Q: What is the target, and where is the site?

A: It is an Rrf2 family transcriptional regulator from a Planctomycetaceae bacterium, possibly one domain of it. The site spans helices, strands and adjoining loops.

Q: The target sequence is: MISQTTEYALRAVVFLANRPDESCTTVVIAEGTQVPTGYLAKVMHSLARAGIVHSQRGPHGGFHLQADPKDLTALDVTEVMEPVQRFGKCPLGIEHHTPGLCPLHRVLDDIGAIMEETLGKTTIADLLKGDGGRIPLCKVAADNDIHQITD

The starting design, a 64-residue minibinder, is: GRERLRRYIRRFRRLARELERRGRHEDAEGSRMAAELAREMLDEGDYDDFDLEMLRAVFEAYAQ

A model of the two together, with the target as the first chain:
């Protein structure tokens, strides 16, 4: 339902939102998110074109989150990478299905509606809030560093 | 410019094949994705020196 590219983009946005005072390079973000570096470069290029992140040149350059985490939803990020599929009419062009949807496409459209609602209600700022001290990506990033060091 | 991007496309594709031969399959995939990005930049013309420096950094990360 959510593509790998979209999930990678959400990881990157959350990573940057946790670091509002930093410009992070592609390599740093890739390591912190466990996204292959070349794949992350494609993700960051798309996010920058959409205005979600900003690239800063220079020796201390990199990416930082352009959008305010309180105003940026998970749906906003998802829609940049791959719009949620919805069905306004039968995609097969079967006339007696219009104006409604057959059970197959009705189920698929219901799933899309749930995705839009859930992602649209969730700001990036909401994702930064801890749940019993569990901050997004902190455990993954720390575990990766620890495993890489000890292994 | 455009010539540097064409060079990166060739370099990333060559690097991907080398990484496959060495068994570094995930890195090879990353190198192919970087080649695709360089191709997109070339076709759209939407890139600057930051984008070129990013491609350089990605290449150096995989070439090690």
């Amino acid at each position: 339902m959510i593509s790998q590219t979209t999930e990678y983009a959400l990881r990157a946005v959350v990573f940057l939102a946790n670091r509002p005072d930093e410009s992070c390079t592609t390599v740093v973000i890739a390591e912190g998110t466990q996204v292959p570096t070349g794949y992350l470069a494609k993700v960051m290029h798309s996010l920058a074109r959409a205005g979600i992140v900003h690239s800063q040149r220079g020796p201390h350059g990199g990416f930082h989150l352009q959008a305010d985490p309180k105003d940026l939803t998970a749906l906003d990020v998802t829609e940049v990478m791959e719009p949620v599929q919805r069905f306004g009419k039968c995609p097969l062009g079967i006339e007696h299905h219009t104006p409604g949807l057959c059970p197959l496409h009705r189920v698929l459209d219901d799933i899309g509606a749930i995705m839009e609602e859930t992602l649209g209600k969730t700001t990036i700022a909401d994702l930064l809030k801890g749940d019993g001290g569990r901050i997004p990506l902190c455990k993954v990033a720390a575990d990766n560093d620890i495993h890489q060091i000890t292994d | 410019g455009r010539e540097r991007l064409r060079r990166y496309i060739r370099r990333f594709r060559r690097l991907a094949r080398e990484l496959e031969r060495r068994g570094r399959h995930e890195d090879a995939e990353g190198s192919r994705m970087a080649a695709e990005l360089a191709r997109e930049m070339l076709d759209e013309g939407d890139y600057d020196d930051f984008d070129l420096e990013m491609l350089r950094a990605v290449f150096e990360a995989y070439a090690q």

How are substitutions judged?

A: Each design is compared with the incumbent, the best so far. All structures and binding changes here are a model's predictions, not observations.

Q: The first design combines L37W and V58I. Binder Leu37, in helix 2, rests against target Ala41, Lys42 and His45, while Val58, in helix 3, meets target Thr37. Does the pair sacrifice predicted binding strength?

A: Yes, a great deal, and no reliable pose emerges. Both side chains grow, so crowding is plausible, but this design cannot apportion the blame.

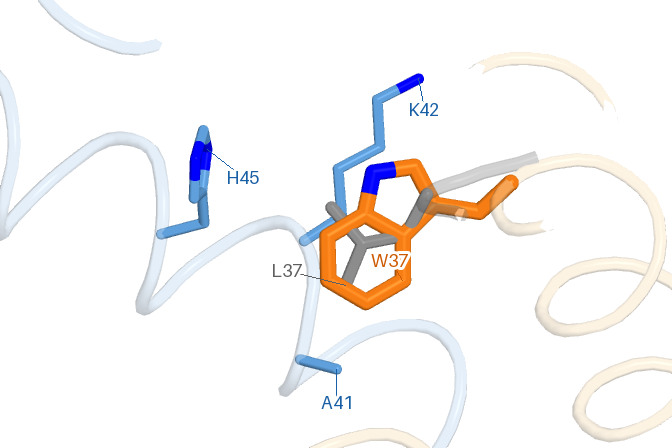
L37W beside target Ala41, Lys42 and His45, with the old side chain gray, the new one orange and target residues blue. In every panel, a dashed line is a polar contact in that particular model; the description keeps to bonds found in a majority of the models.

Q: Binder Asp51, in helix 3, grazes target His45. Evaluate D51S: a better, worse or equivalent predicted binder?

A: Worse, with an uncertain placement. So faint a contact does not explain the loss.

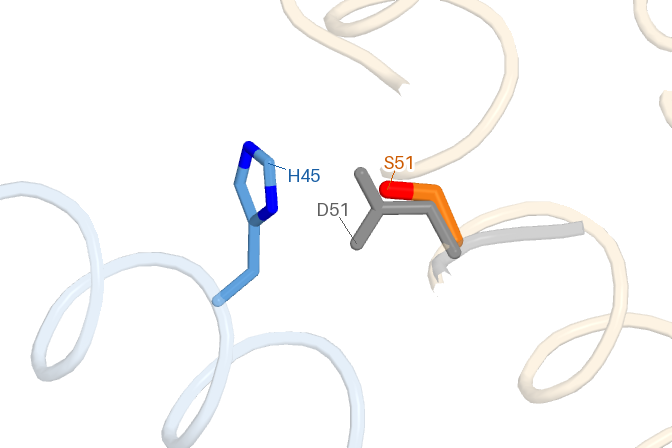
D51S beside target His45.

Q: Take V58I alone, at the binder's contact with target Thr37. Is this variant predicted to bind more strongly?

A: No, it appears to bind far more weakly, and its pose is unresolved. One extra carbon suffices for a large loss, suggesting a tight fit around valine. The separate effect of L37W remains unknown.

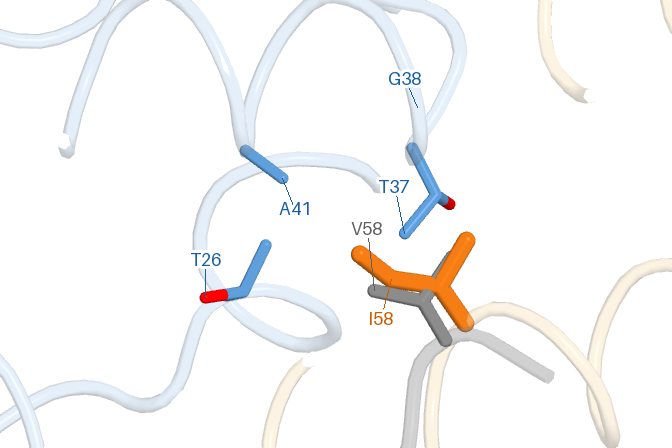
V58I with target Thr26, Thr37, Gly38 and Ala41.

Q: Does L37E, replacing the binder leucine against target Ala41, Lys42 and His45, sacrifice predicted strength?

A: Yes, heavily, and the model cannot settle on a pose. Glutamate might seem a partner for Lys42, but leucine probably covers nonpolar surface where burying a charge is costly.

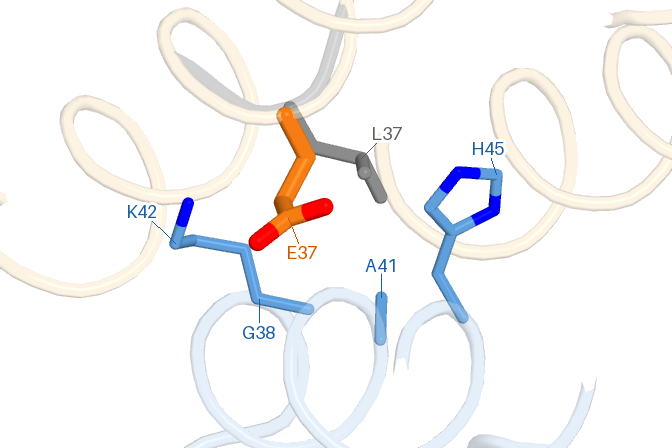
L37E, overlaid on the incumbent's pose, with target Gly38, Ala41, Lys42 and His45.

Q: Binder Ala34, in helix 2, just reaches target Gly38. How does A34I rate in the prediction?

A: As a much worse binder, with no dependable placement. Glycine lets a partner helix approach closely, and a branched side chain may prevent that.

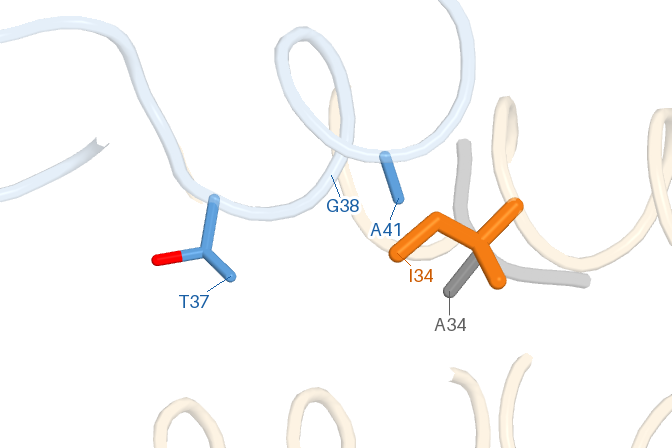
A34I near target Thr37, Gly38 and Ala41.

Q: Binder Phe50, in helix 3, lies across target Ser55, Gln56, Arg57, Gly62 and Phe63. Is F50I predicted to bind more strongly?

A: No, more weakly, and its pose is doubtful. Isoleucine is hydrophobic too, but probably cannot cover this patch as a flat ring does.

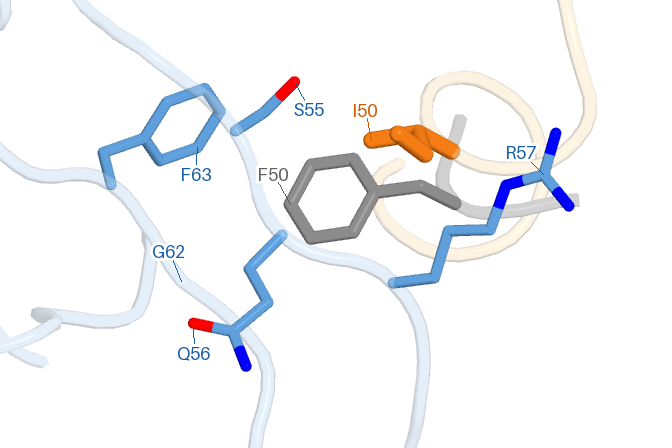
F50I with target Ser55, Gln56, Arg57, Gly62 and Phe63.

Q: F50W puts a larger ring on that same patch. Does it cost predicted strength?

A: It does, and again the docking is uncertain. With isoleucine also losing, the patch seems to select for phenylalanine's size and shape.

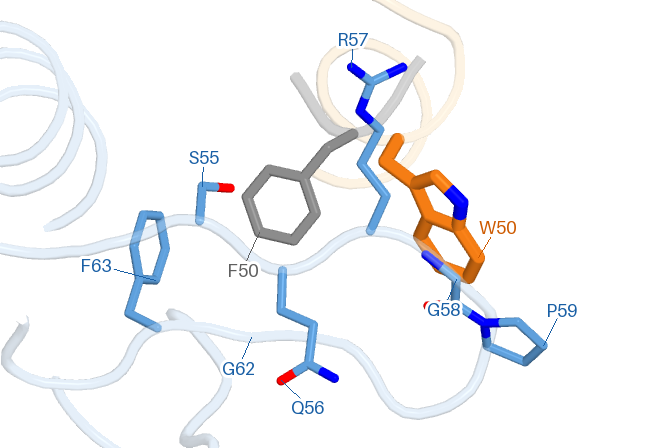
F50W with target Ser55 through Pro59, Gly62 and Phe63.

Q: Binder Gly30, in helix 2, brushes target Gly38 and Tyr39. Evaluate G30Y: better, worse or equivalent?

A: A worse binder by prediction, lacking a trustworthy pose. A ring could in principle stack with Tyr39, but there may be no room where the helices come so close.

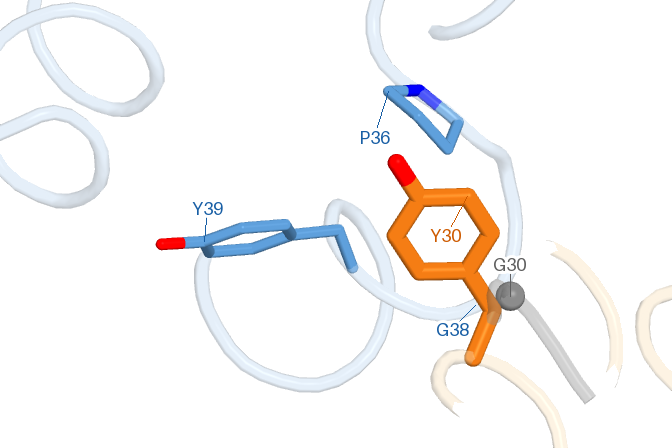
G30Y near target Pro36, Gly38 and Tyr39.

Q: Binder Asp48, in the loop between helices 2 and 3, forms a salt bridge with target Arg57. Is D48Y predicted to bind more strongly?

A: No, far more weakly, with no clear bound arrangement. Tyrosine removes the charge that pairs with the arginine, and may also disturb the loop.

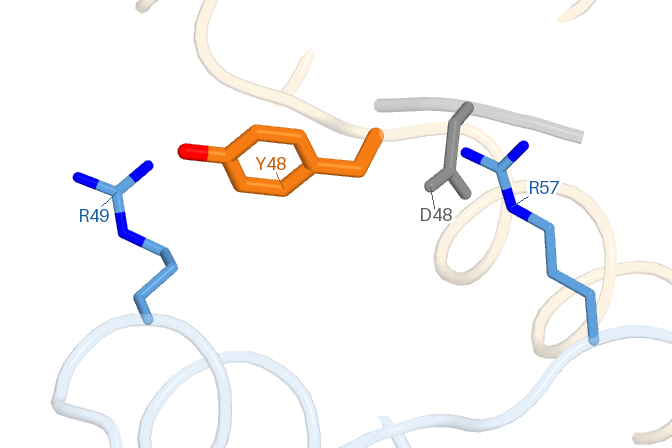
D48Y with target Arg49 and Arg57.

Q: Binder Ala61, in helix 3, has no consistent target contact. Does A61V sacrifice predicted strength?

A: No, strength improves, and this design becomes the incumbent. Val61 now nestles against target Thr37, as binder Val58 does a helical turn away. It probably fills space that alanine leaves empty.

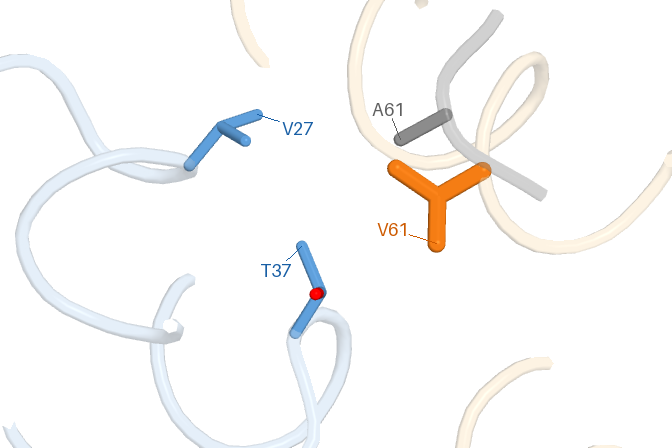
A61V near target Val27 and Thr37.

Q: In the new incumbent, binder Phe50 contacts target Ser55, Arg57, Gly62 and Phe63. How does the model rate F50Y?

A: As a worse binder. Tyr50 keeps Arg57, Gly62 and Phe63 but loses Ser55. The hydroxyl may shift the ring, consistent with a patch fitted closely to phenylalanine.

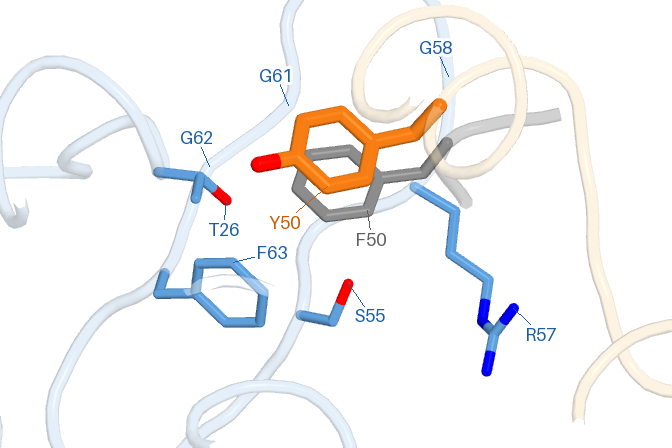
F50Y among target residues including Ser55, Arg57, Gly62 and Phe63.

Q: Binder Glu44, in helix 2, makes a salt bridge with target Arg49. Is E44W predicted to bind more strongly?

A: No, it appears much weaker, and its placement is unreliable. Tryptophan can lie against arginine, but here it likely cannot make up for the charge pair, and its bulk may add to the cost.

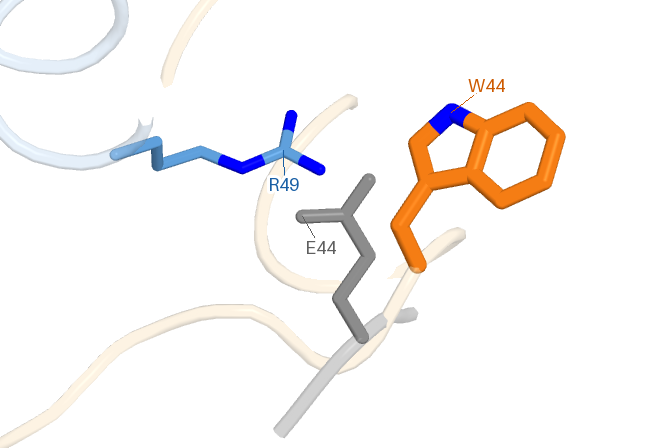
E44W beside target Arg49.

Q: L37E returns, now alongside Val61, with binder Leu37 still against target Ala41, Lys42 and His45. Does it sacrifice predicted strength here?

A: Yes, again severely, with no settled pose. The same result in both backgrounds supports a need for nonpolar contact here.

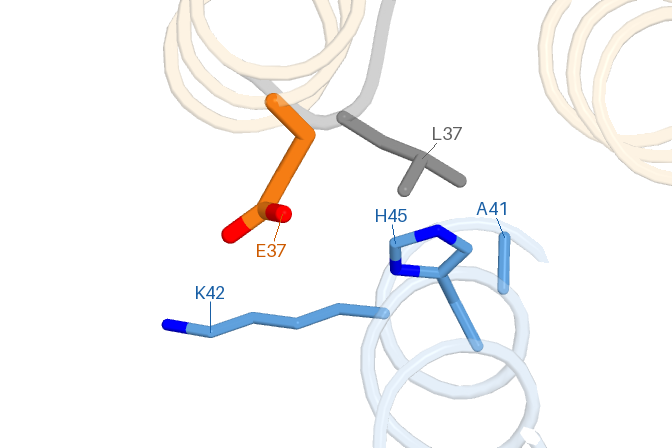
L37E with target Ala41, Lys42 and His45.

Q: Binder Glu44 and the loop residue Asp46 both form salt bridges with target Arg49. Evaluate E44L with D46N: better, worse or equivalent?

A: The computed result is a worse binder. Leu44 only skims Arg49, and Asn46 leans on it without a charge pair. Losing the salt bridges is the likely cause, though neither substitution is isolated.

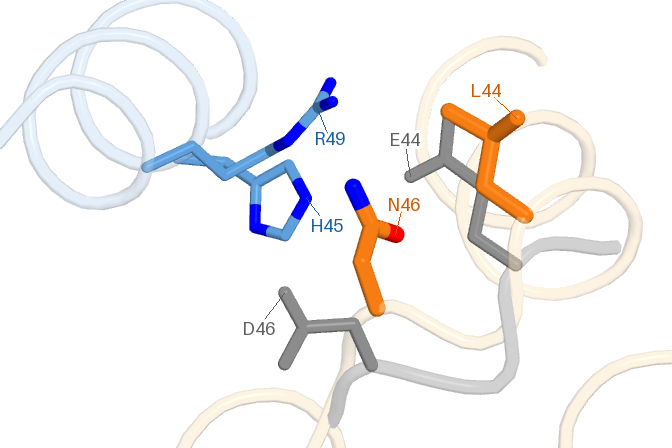
E44L and D46N with target His45 and Arg49.

Q: Binder Glu29, in helix 2, makes glancing contact with target Tyr39. Is E29D predicted to bind more strongly?

A: Yes, and it joins Val61 in a new incumbent. Asp29 still touches Tyr39 only lightly, while binder Met33 gains contact with target Gly38. The shorter acid may let the helix settle closer, though the contacts say little about why.

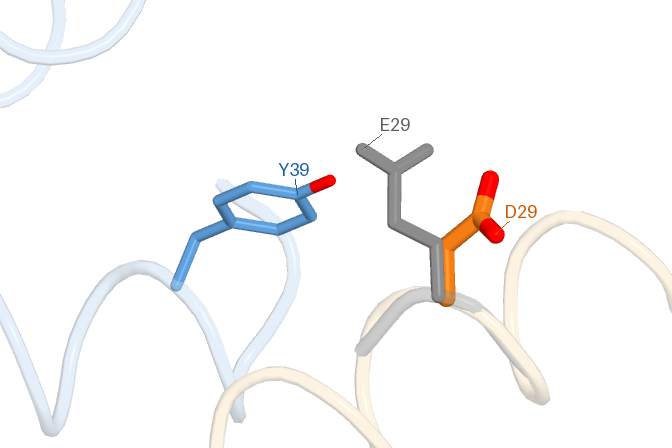
E29D beside target Tyr39.

Q: Binder Tyr62, in helix 3, hydrogen-bonds to the backbone of target Thr37 and Gly38 and sits against Gly38. Does Y62W sacrifice predicted strength?

A: Yes, by a wide margin, leaving the pose in doubt. Tryptophan lacks the hydroxyl and probably cannot bring its own donor to the same spot.

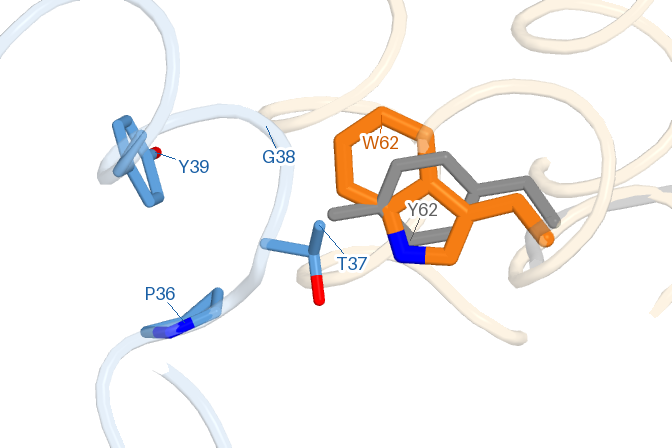
Y62W with target Pro36, Thr37, Gly38 and Tyr39.

Q: Binder Met33, in helix 2, contacts target Gly38, Tyr39 and Lys42, and binder Ala57, in helix 3, grazes target Val27. How does M33V with A57E rate?

A: As a better predicted binder, so both carry forward into the incumbent. Val33 keeps methionine's partners, and Glu57 lightly touches target Thr25, Thr26 and Val27. Valine may supply the same contact with less flexibility to lose, but either substitution could be responsible.

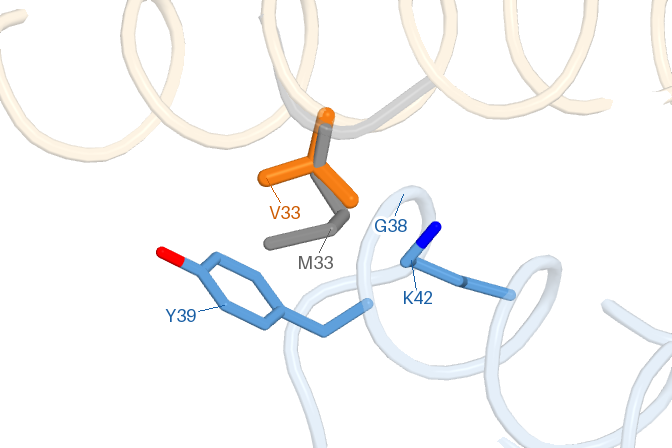
M33V with target Gly38, Tyr39 and Lys42.

Q: Binder Asp51 still grazes target His45. On this incumbent, is D51S predicted to bind more strongly?

A: No, it appears comparable, and the incumbent stays. Ser51 has no lasting target contact, while target Arg49 gains a salt bridge from binder Glu40 and close contact with binder Asp46. These may offset a loss. Since D51S hurts the starting design, its effect seems to depend on the background.

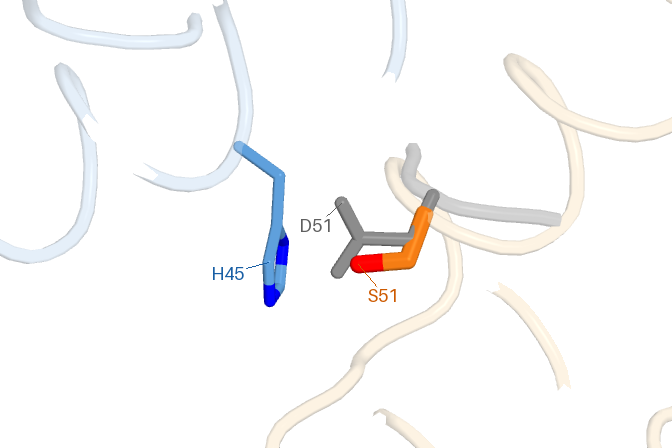
D51S next to target His45.

Q: Which design is best overall?

A: The one carrying E29D, M33V, A57E and A61V. It is predicted to bind far better than the start, with a confidently modelled interface in which binder Asp29 hydrogen-bonds to target Tyr39.

Its sequence is: GRERLRRYIRRFRRLARELERRGRHEDADGSRVAAELAREMLDEGDYDDFDLEMLREVFEVYAQ

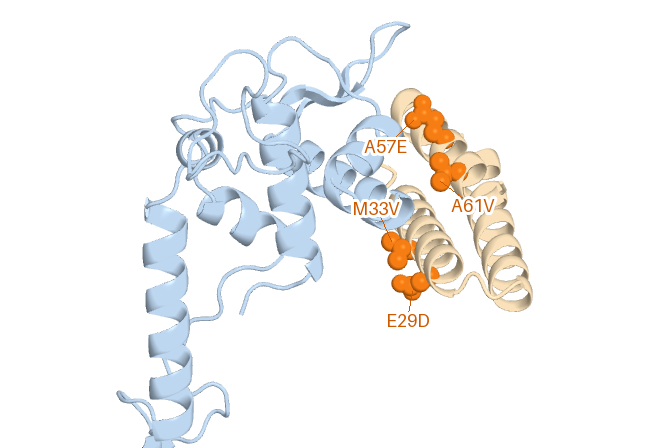
The final complex, with the target pale blue, the binder pale orange and side chains that differ from the start as orange spheres.

Q: What does this target want from a binder?

A: The predictions favor a closely fitted nonpolar center. On the binder, that means Leu37 against target Ala41, Lys42 and His45, Phe50 on the patch around target Phe63, and Val58 and Val61 at target Thr37. Binder Met41 and Met54 also make contact but are untested, and Val33 and Glu57 are supported only as a pair.

Around that center, they favor binder Tyr62 for bonding to the target backbone, a short acid at 29 by target Tyr39, and acids facing the target's positive charges: Glu44 and Asp46 at Arg49, Asp48 at Arg57, and the untested Glu40 at Lys42.

They disfavor bulk at binder positions 30, 34 and 58, a charge at 37, any tested replacement for Phe50 or Tyr62, and removing the acids that pair with the arginines.